The target was a peptidase M23 domain-containing protein from Actinomycetota.

Target sequence: MPTFLILASLILIPPIPGATQVKDFDLPVSTYAAGHRGVDYLSTFGTPVLAAADGVITHAGVIANRWTITVTHNNLRTTYEPVKPVINFGDFVRQGQIIGYLQQNGSHCFPESCLHFGLKEGKTYLNPIINSFRTYPRLLPLFS

Starting nanobody, numbered sequentially along the chain: EVQLVESGGGLVQAGGSLRLSCVASGIDLEDNVLAWYRQPPGNERDWVATIYEDKTKNADSVKGRFTVSRDNAKNTLYLQMNSLEPEDTATYYCWDFNNNIWGQGTLVTVSS

Modelled complex:
Amino acid sequence: MPTFLILASLILIPPIPGATQVKDFDLPVSTYAAGHRGVDYLSTFGTPVLAAADGVITHAGVIANRWTITVTHNNLRTTYEPVKPVINFGDFVRQGQIIGYLQQNGSHCFPESCLHFGLKEGKTYLNPIINSFRTYPRLLPLFS
Amino acid sequence: EVQLVESGGGLVQAGGSLRLSCVASGIDLEDNVLAWYRQPPGNERDWVATIYEDKTKNADSVKGRFTVSRDNAKNTLYLQMNSLEPEDTATYYCWDFNNNIWGQGTLVTVSS
């Protein structure tokens, strides 16, 4: 079947609209993790957290004692922690849909509540602010 | 050449078992969200099961009877179907969500 490559787009909205970013507290773990860990938003316990784009829930549960949600968007993944989910693995979600509520426990800025928002492509962390608009190739059949 | 190719379908009596395979070429299935769908004759395509990493989810209609799995070294998705019923008769398709690629389908017919 013949196929062709098209450019599609992904737009990430802020997972907590209007929240203050606390970017300087998300330091690289190693020299090879060149600023790809994510961003932190300062907010309050119980704040609704939104899916940044359409996708499917690929994780919703506890990792290393903190509630974590992962949404897969084609070849990209967004991560949200600490967020107690209201969705389950395999659920499709739309951009702006509430996926959970911000927690205090597990926050990077404890005792305050910060959302850590990450973006990955494969195994590589990307800055989600710089990469909030991306084009990506998509294969479509040419006919039939 | 990017494609998904299903195989393992056929005629089986009720209560029997089949294992479907879906082999990918031109793309790597590792780290992708993969699913099985089925289309009964004259009906819409229905979701059967989804797998991502070590996590799976099944439709209620096949819970306890079907198991989705994969072998990353062989770039292959599997569907083990046990305790087959006539209502399981359908063309079965594999789907790679990340690339939005479907296979051609393999027909499963379950006789009473």

Nothing was measured in a lab: every structure and outcome here was a computed prediction.

## Variant 1: positions 33 and 95

We began with p.Val33Ser/p.Trp95Ile in the nanobody. Val33, in CDR1, rested against target Val56 and Thr72, and Trp95, in CDR3, against target Phe92. Modelled with the target, this variant seemed a far weaker binder, and no reliable pose emerged. Shrinking both side chains probably left a nonpolar patch poorly covered.

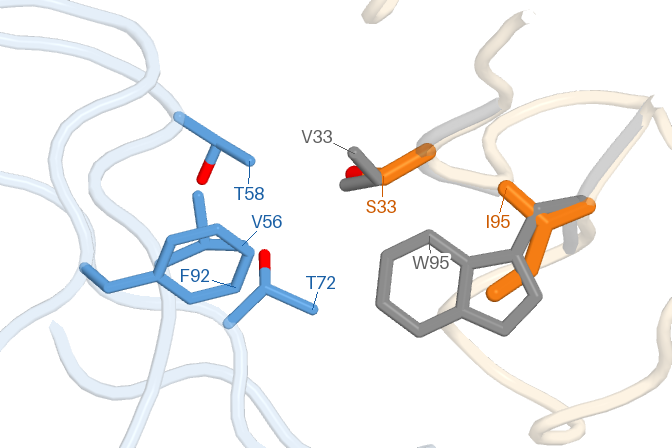
Here p.Val33Ser/p.Trp95Ile is laid onto the earlier pose near Val56, Thr72 and Phe92, with old side chains gray, new ones orange and target residues blue. These views use one predicted model apiece and draw its polar contacts as dashes; some don't hold up in repeat predictions, and the text doesn't count them.

## Variant 2: positions 57 and 100

Next came p.Lys57Arg/p.Asn100Arg. Lys57, in CDR2, lay against target Phe89, hydrogen-bonded to its backbone and formed a salt bridge with target Asp91. Asn100, in CDR3, touched target Arg138. With these substitutions, the binder was predicted to hold the target more firmly, and this became the baseline. Arg57 kept the lysine's contacts, while Arg100 bonded to the backbone of target His73. Arginine's reach and broad hydrogen-bonding tip could have helped at either site.

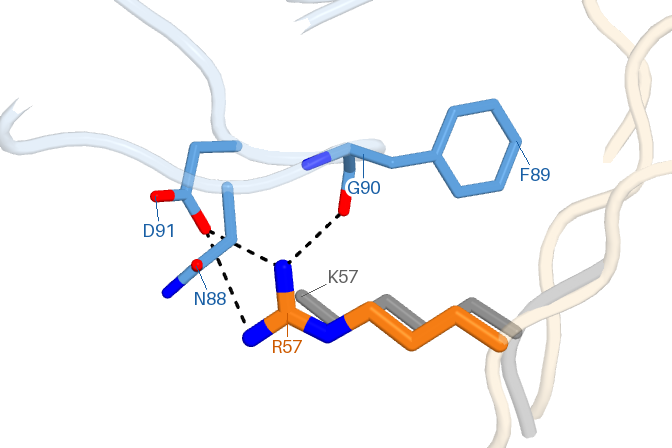
The p.Lys57Arg substitution is shown with target Phe89 and Asp91.

## Variant 3: positions 55 and 99

In p.Lys55Arg/p.Asn99Phe, the original CDR2 lysine touched target Phe89 and bonded to the backbone of target Thr58; the CDR3 asparagine had no steady partner. The binder ended up binding worse in the model, so the baseline stayed. Arg55 lost the backbone bond, and Phe99 met target Leu139. That added nonpolar contact apparently brought no net benefit, though neither substitution could be blamed alone.

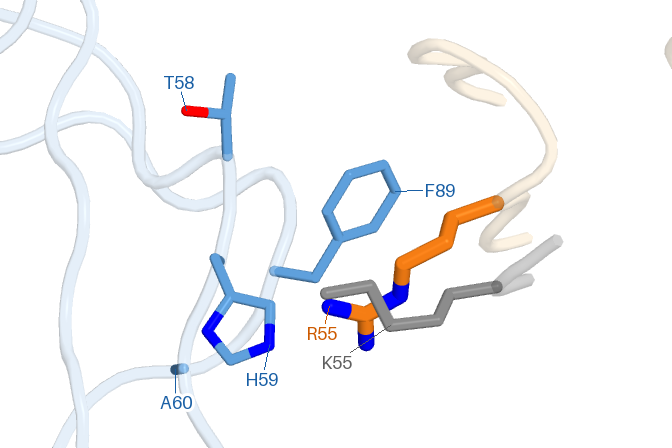
The p.Lys55Arg substitution is shown with target Thr58 and Phe89.

## Variant 4: positions 50 and 97

We then looked at p.Thr50Pro/p.Phe97Tyr. Thr50, in CDR2, grazed target Phe89, while Phe97, in CDR3, sat against target Gly55, Val56, Thr72, His73 and Phe92. The predicted call was reduced binding. Pro50 contacted target Phe89 and Gly90. Tyr97 bonded to the target's Thr72 backbone but left His73, and the binder's Arg100 traded its His73 bond for one to Asn74. The hydroxyl may have displaced the loop, or proline may have strained its strand.

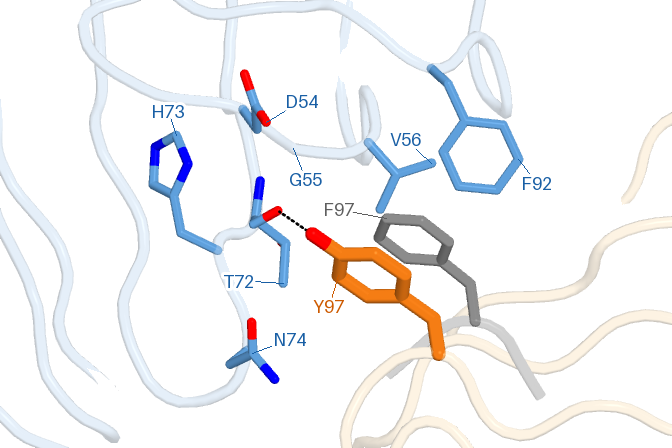
The p.Phe97Tyr substitution is shown with target Val56, Thr72, His73 and Phe92.

## Variant 5: positions 52 and 98

With p.Tyr52Gln/p.Asn98Thr, we replaced a CDR2 tyrosine lying on target Thr58 and Phe89, and a CDR3 asparagine that touched target Asn74 and bonded to its backbone. Placed in the baseline, the pair seemed very unfavorable to predicted binding. No dependable pose remained, plausibly because the ring, the well-placed amide or both were missed.

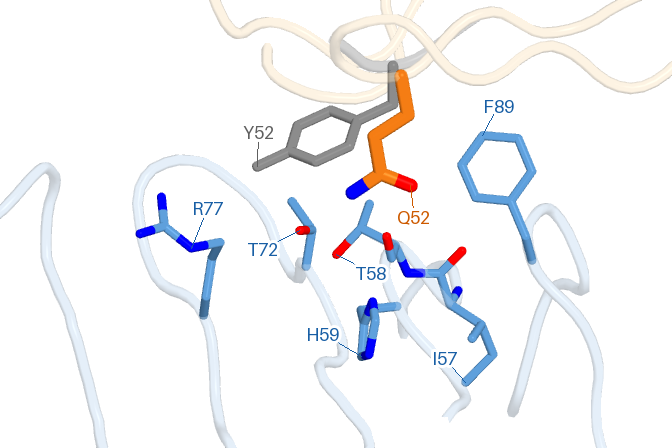
The p.Tyr52Gln substitution is overlaid on the earlier pose beside target Thr58 and Phe89.

## Variant 6: positions 57 and 97

The pair p.Arg57Lys/p.Phe97Met altered the arginine engaging target Phe89 and Asp91, and the ring on the patch around target Val56. The modelled variant appeared a much weaker binder and could not be placed confidently. Lysine had supported a pose in the starting design, so suspicion leaned toward flexible methionine, without proof.

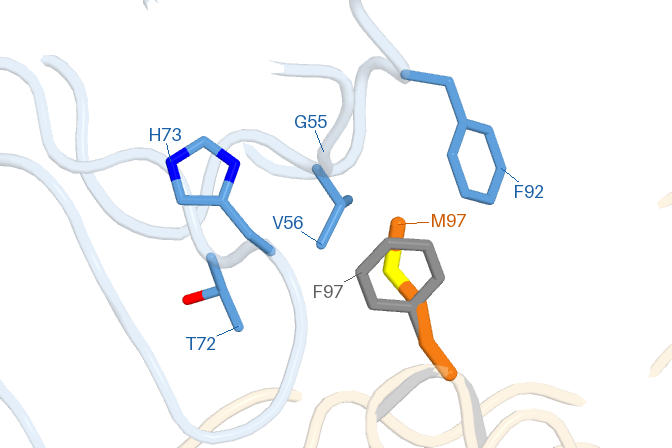
The p.Phe97Met substitution is overlaid on the earlier pose near target Val56, Thr72 and Phe92.

## Variant 7: positions 52 and 57

Both residues replaced in p.Tyr52Trp/p.Arg57Gly leaned on target Phe89, with the arginine also pairing with target Asp91. The binder was predicted to hold on far less firmly, with no trustworthy pose. Glycine could supply no salt bridge, and tryptophan may have been too bulky.

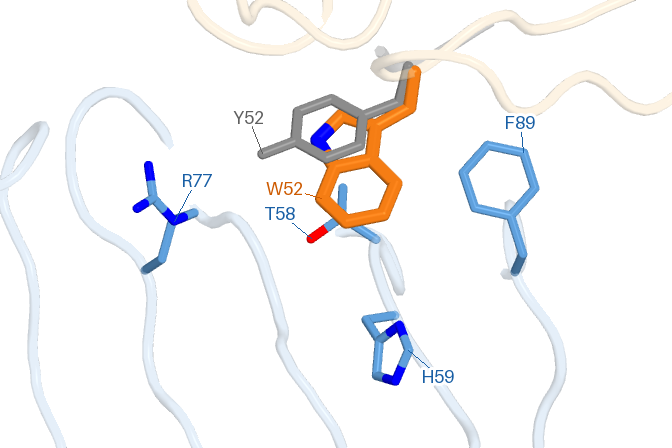
The p.Tyr52Trp substitution is overlaid on the earlier pose beside target Thr58 and Phe89.

## Variant 8: positions 52 and 98

In p.Tyr52Phe/p.Asn98Asp, we returned to the tyrosine on target Thr58 and Phe89 and the asparagine bonded to target Asn74. Modelled binding ended up far worse, without a settled pose. Aspartate cannot donate a side-chain hydrogen bond as asparagine does, which offered one explanation; the missing tyrosine hydroxyl offered another.

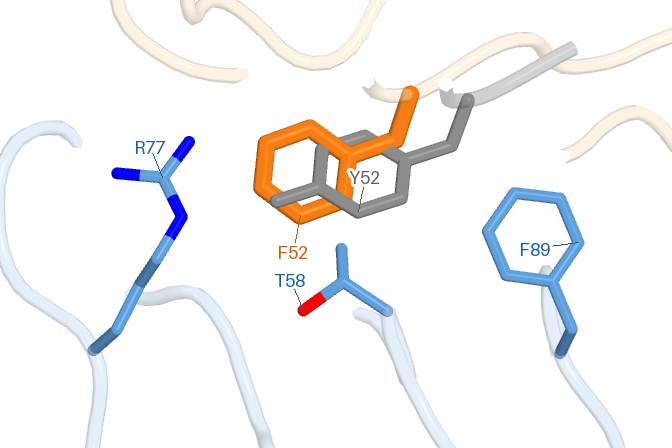
The p.Tyr52Phe substitution is shown with target Thr58, Arg77 and Phe89.

## Variant 9: positions 50 and 57

Next was p.Thr50Leu/p.Arg57Trp. Thr50 only brushed target Phe89, whereas Arg57 gripped it and reached target Asp91. The prediction was sharply reduced binding, and the pose was unresolved. Extra hydrophobic bulk was probably a poor exchange for charge pairing.

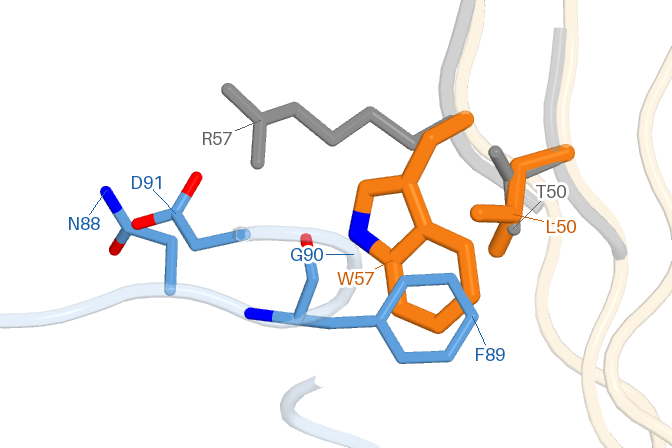
Here p.Thr50Leu/p.Arg57Trp is overlaid on the earlier pose near target Phe89, Gly90 and Asp91.

## Variant 10: positions 55 and 97

The pair p.Lys55Arg/p.Phe97Leu replaced the lysine bonded to target Thr58 and the ring spanning target Gly55, Val56, Thr72, His73 and Phe92. It seemed favorable to predicted binding and became the baseline. Arg55 again lost the backbone bond, and Leu97 touched just Val56 and Thr72. However, binder Trp95 now reached target Val56, Thr50 reached target Gly90, and the Arg100 backbone bonded to target Arg138. The smaller leucine may have let its neighbors settle closer, although it was not tested alone.

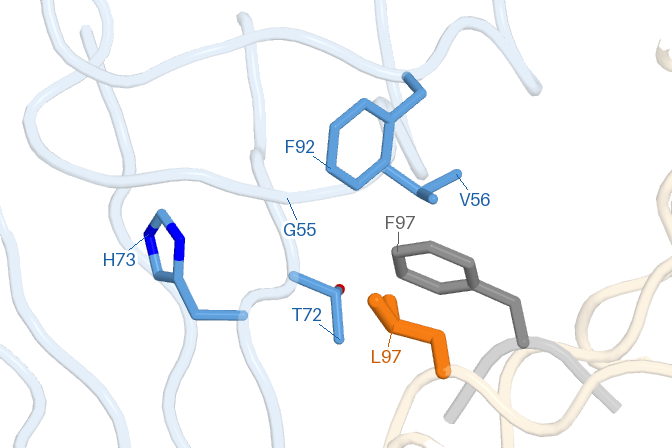
The p.Phe97Leu substitution is shown with target Val56, Thr72 and Phe92.

## Variant 11: positions 56 and 101

In p.Thr56Phe/p.Ile101Leu, the CDR2 threonine skimmed target Phe89, and the CDR3 isoleucine by now lacked a steady contact. The modelled variant appeared a stronger binder and was carried forward. Phe56 still only skimmed Phe89, and Leu101 brushed target Pro141, so the contacts did not explain the gain.

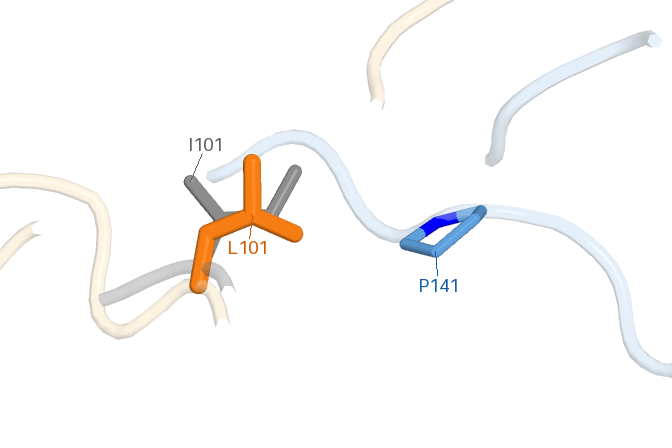
The p.Ile101Leu substitution is shown with target Pro141.

## Variant 12: positions 97 and 99

Before p.Leu97Tyr/p.Asn99Asp, Leu97 nestled against target Val56, Thr72 and His73, and Asn99 grazed target Arg138. The changed binder was predicted to hold far less firmly. Tyr97 lay on target Gly55, Val56 and Phe92, and Asp99 on target Leu139. Binder Trp95 lost Val56, while Arg100 again swapped His73 for Asn74 and sat near the like-charged target Arg138. This echo of variant 4 suggested that tyrosine pushed CDR3 out of place.

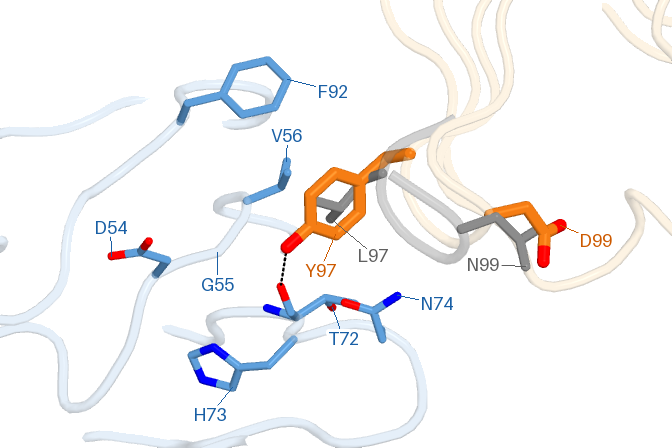
Here p.Leu97Tyr/p.Asn99Asp is shown with target Gly55, Val56, His73 and Phe92.

## Variant 13: positions 52 and 57

Then came p.Tyr52Val/p.Arg57Gln. Tyr52 covered target Thr58 and Phe89; Arg57 now touched target Asn88 as well as Phe89 and Asp91. Predicted binding ended up much worse, with no credible pose. Valine probably fell short of the ring's reach, and neutral glutamine could not form the salt bridge.

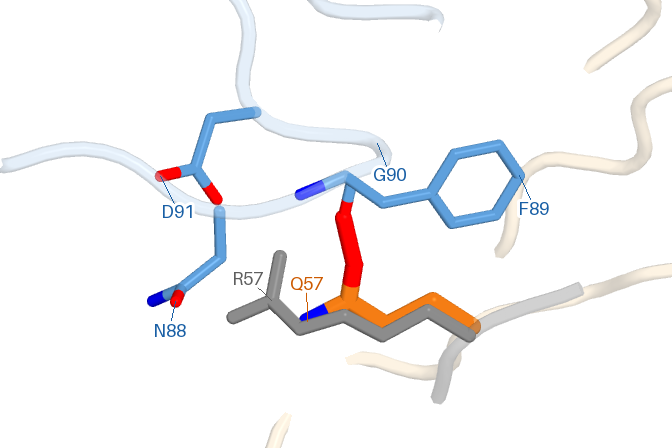
The p.Arg57Gln substitution is shown with target Asn88, Phe89 and Asp91.

## Variant 14: positions 57 and 100

We examined p.Arg57Phe/p.Arg100Trp, replacing the arginine paired with target Asp91 and the one bonded to target His73 and Arg138. The computed call was greatly reduced binding, with no reliable placement. Losing the charge opposite Asp91 was a plausible cause, though both sites had changed.

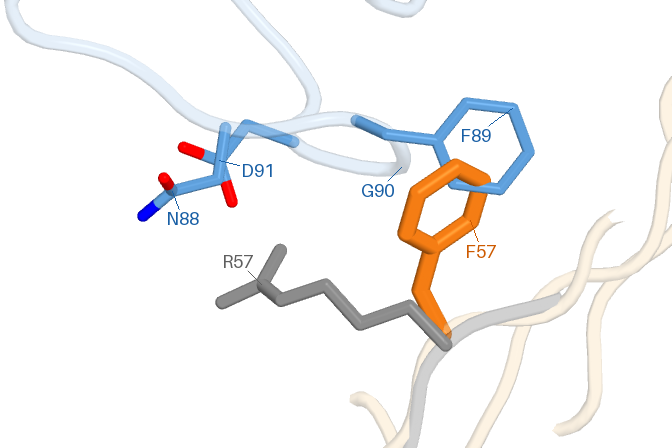
The p.Arg57Phe substitution is overlaid on the earlier pose near target Phe89 and Asp91.

## Variant 15: positions 100 and 101

The pair p.Arg100Trp/p.Leu101Ile replaced that same partner of target His73 and Arg138, plus the leucine brushing target Pro141. It seemed inconsequential for predicted binding, and the baseline stayed. Trp100 preserved the bond to the His73 backbone and lay against target Phe92 and Arg138; Ile101 grazed target Leu139. Position 100 apparently did not require a charge, which pointed to position 57 as the trouble in variant 14.

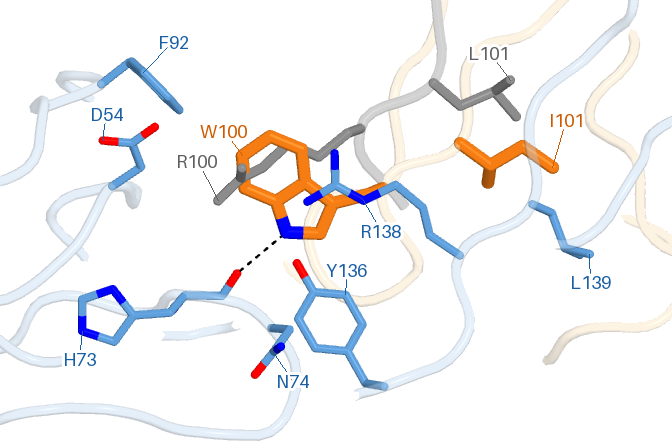
Here p.Arg100Trp/p.Leu101Ile is shown with target His73, Phe92, Arg138 and Leu139.

## Variant 16: positions 55 and 98

In p.Arg55Lys/p.Asn98Gln, the outgoing arginine rested on target Phe89, and the asparagine bonded to target Asn74. The modelled variant seemed no different as a binder and was not adopted. Lys55 regained the bond to target Thr58, and Gln98 kept the Asn74 contacts. Either amide seemed adequate at 98, and either basic residue at 55.

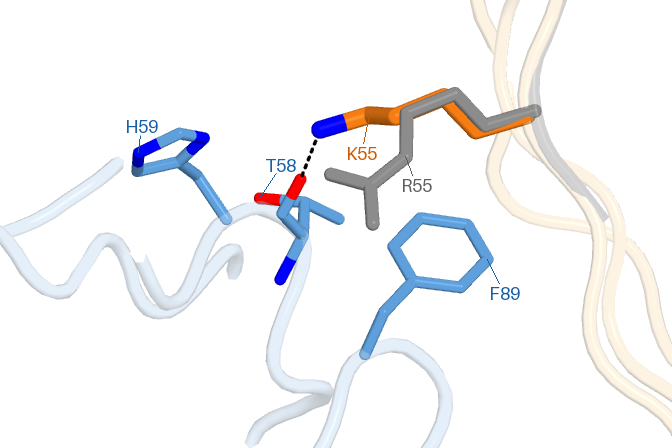
The p.Arg55Lys substitution is shown with target Thr58 and Phe89.

## Variant 17: positions 56 and 57

With p.Phe56Leu/p.Arg57Lys, we changed the ring skimming target Phe89 and the arginine spanning target Asn88, Phe89 and Asp91. The predicted hold was far weaker. Leu56 still skimmed Phe89. Lys57 kept the salt bridge and touched Phe89 and Gly90, but lost Asn88 and the Phe89 backbone bond. Binder Val2 also left target Leu139, and Thr50 stopped resting on Gly90. Charge alone may not have sufficed, though losing Phe56 could also have mattered.

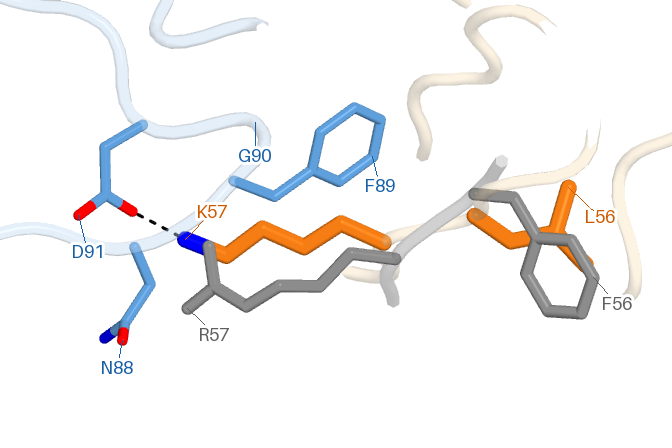
Here p.Phe56Leu/p.Arg57Lys is shown with target Asn88, Phe89, Gly90 and Asp91.

## Variant 18: positions 50 and 56

Before p.Thr50Trp/p.Phe56Trp, Thr50 sat against target Gly90 and bonded to its backbone, while Phe56 lightly touched target Phe89. Computed binding ended up far worse, without a convincing pose. Tryptophan probably crowded the close approach to Gly90, although either substitution could have contributed.

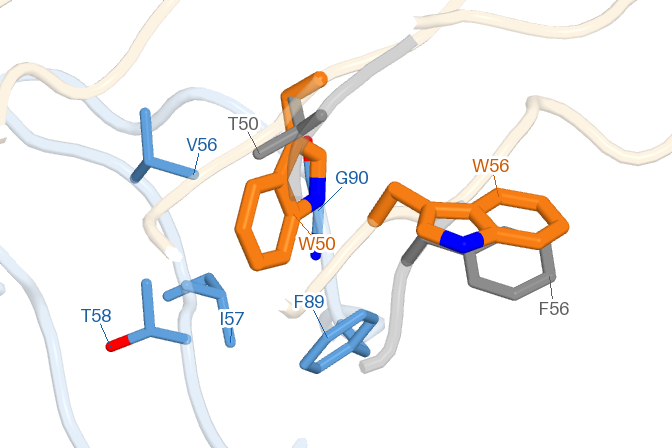
Here p.Thr50Trp/p.Phe56Trp is overlaid on the earlier pose near target Phe89 and Gly90.

## What the predictions favored

The best design was variant 11, carrying p.Lys55Arg/p.Thr56Phe/p.Lys57Arg/p.Phe97Leu/p.Asn100Arg/p.Ile101Leu. It was predicted to bind far better than the start, with a confidently modelled interface.

Final sequence: EVQLVESGGGLVQAGGSLRLSCVASGIDLEDNVLAWYRQPPGNERDWVATIYEDRFRNADSVKGRFTVSRDNAKNTLYLQMNSLEPEDTATYYCWDLNNRLWGQGTLVTVSS

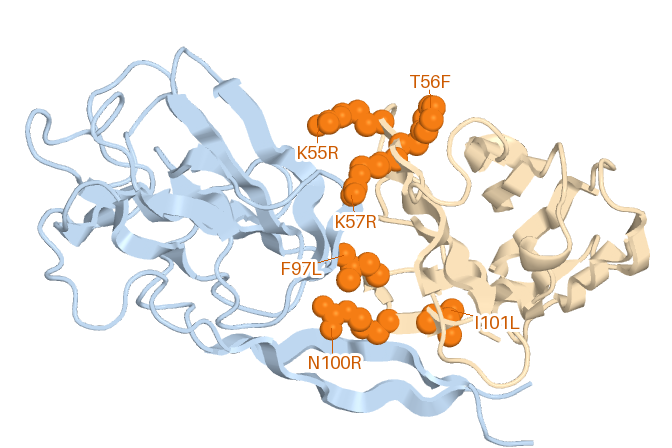
The final complex shows the target in pale blue and the binder in pale orange, with side chains that differ from the start as orange spheres.

Because substitutions came in pairs, the preferences at single positions remained inferences. Around target Phe89, Gly90 and Asp91, the predictions favored binder Arg57, combining packing, a backbone bond and a salt bridge, flanked by small polar Thr50, aromatic Tyr52 and a basic residue at 55. Over target Val56, Thr72 and Phe92, they favored nonpolar cover from Val33, Trp95 and a compact Leu97. The backbone of target His73 and Asn74 suited hydrogen-bond donors: asparagine or glutamine at binder position 98, and arginine or tryptophan at 100.

They disfavored variants that removed the charge at 57, replaced Tyr52, put proline or bulk at 50, shrank Val33 and Trp95 together, or placed tyrosine or methionine at 97. Above all, they favored keeping the CDR2 and CDR3 contacts intact together over simply adding larger side chains.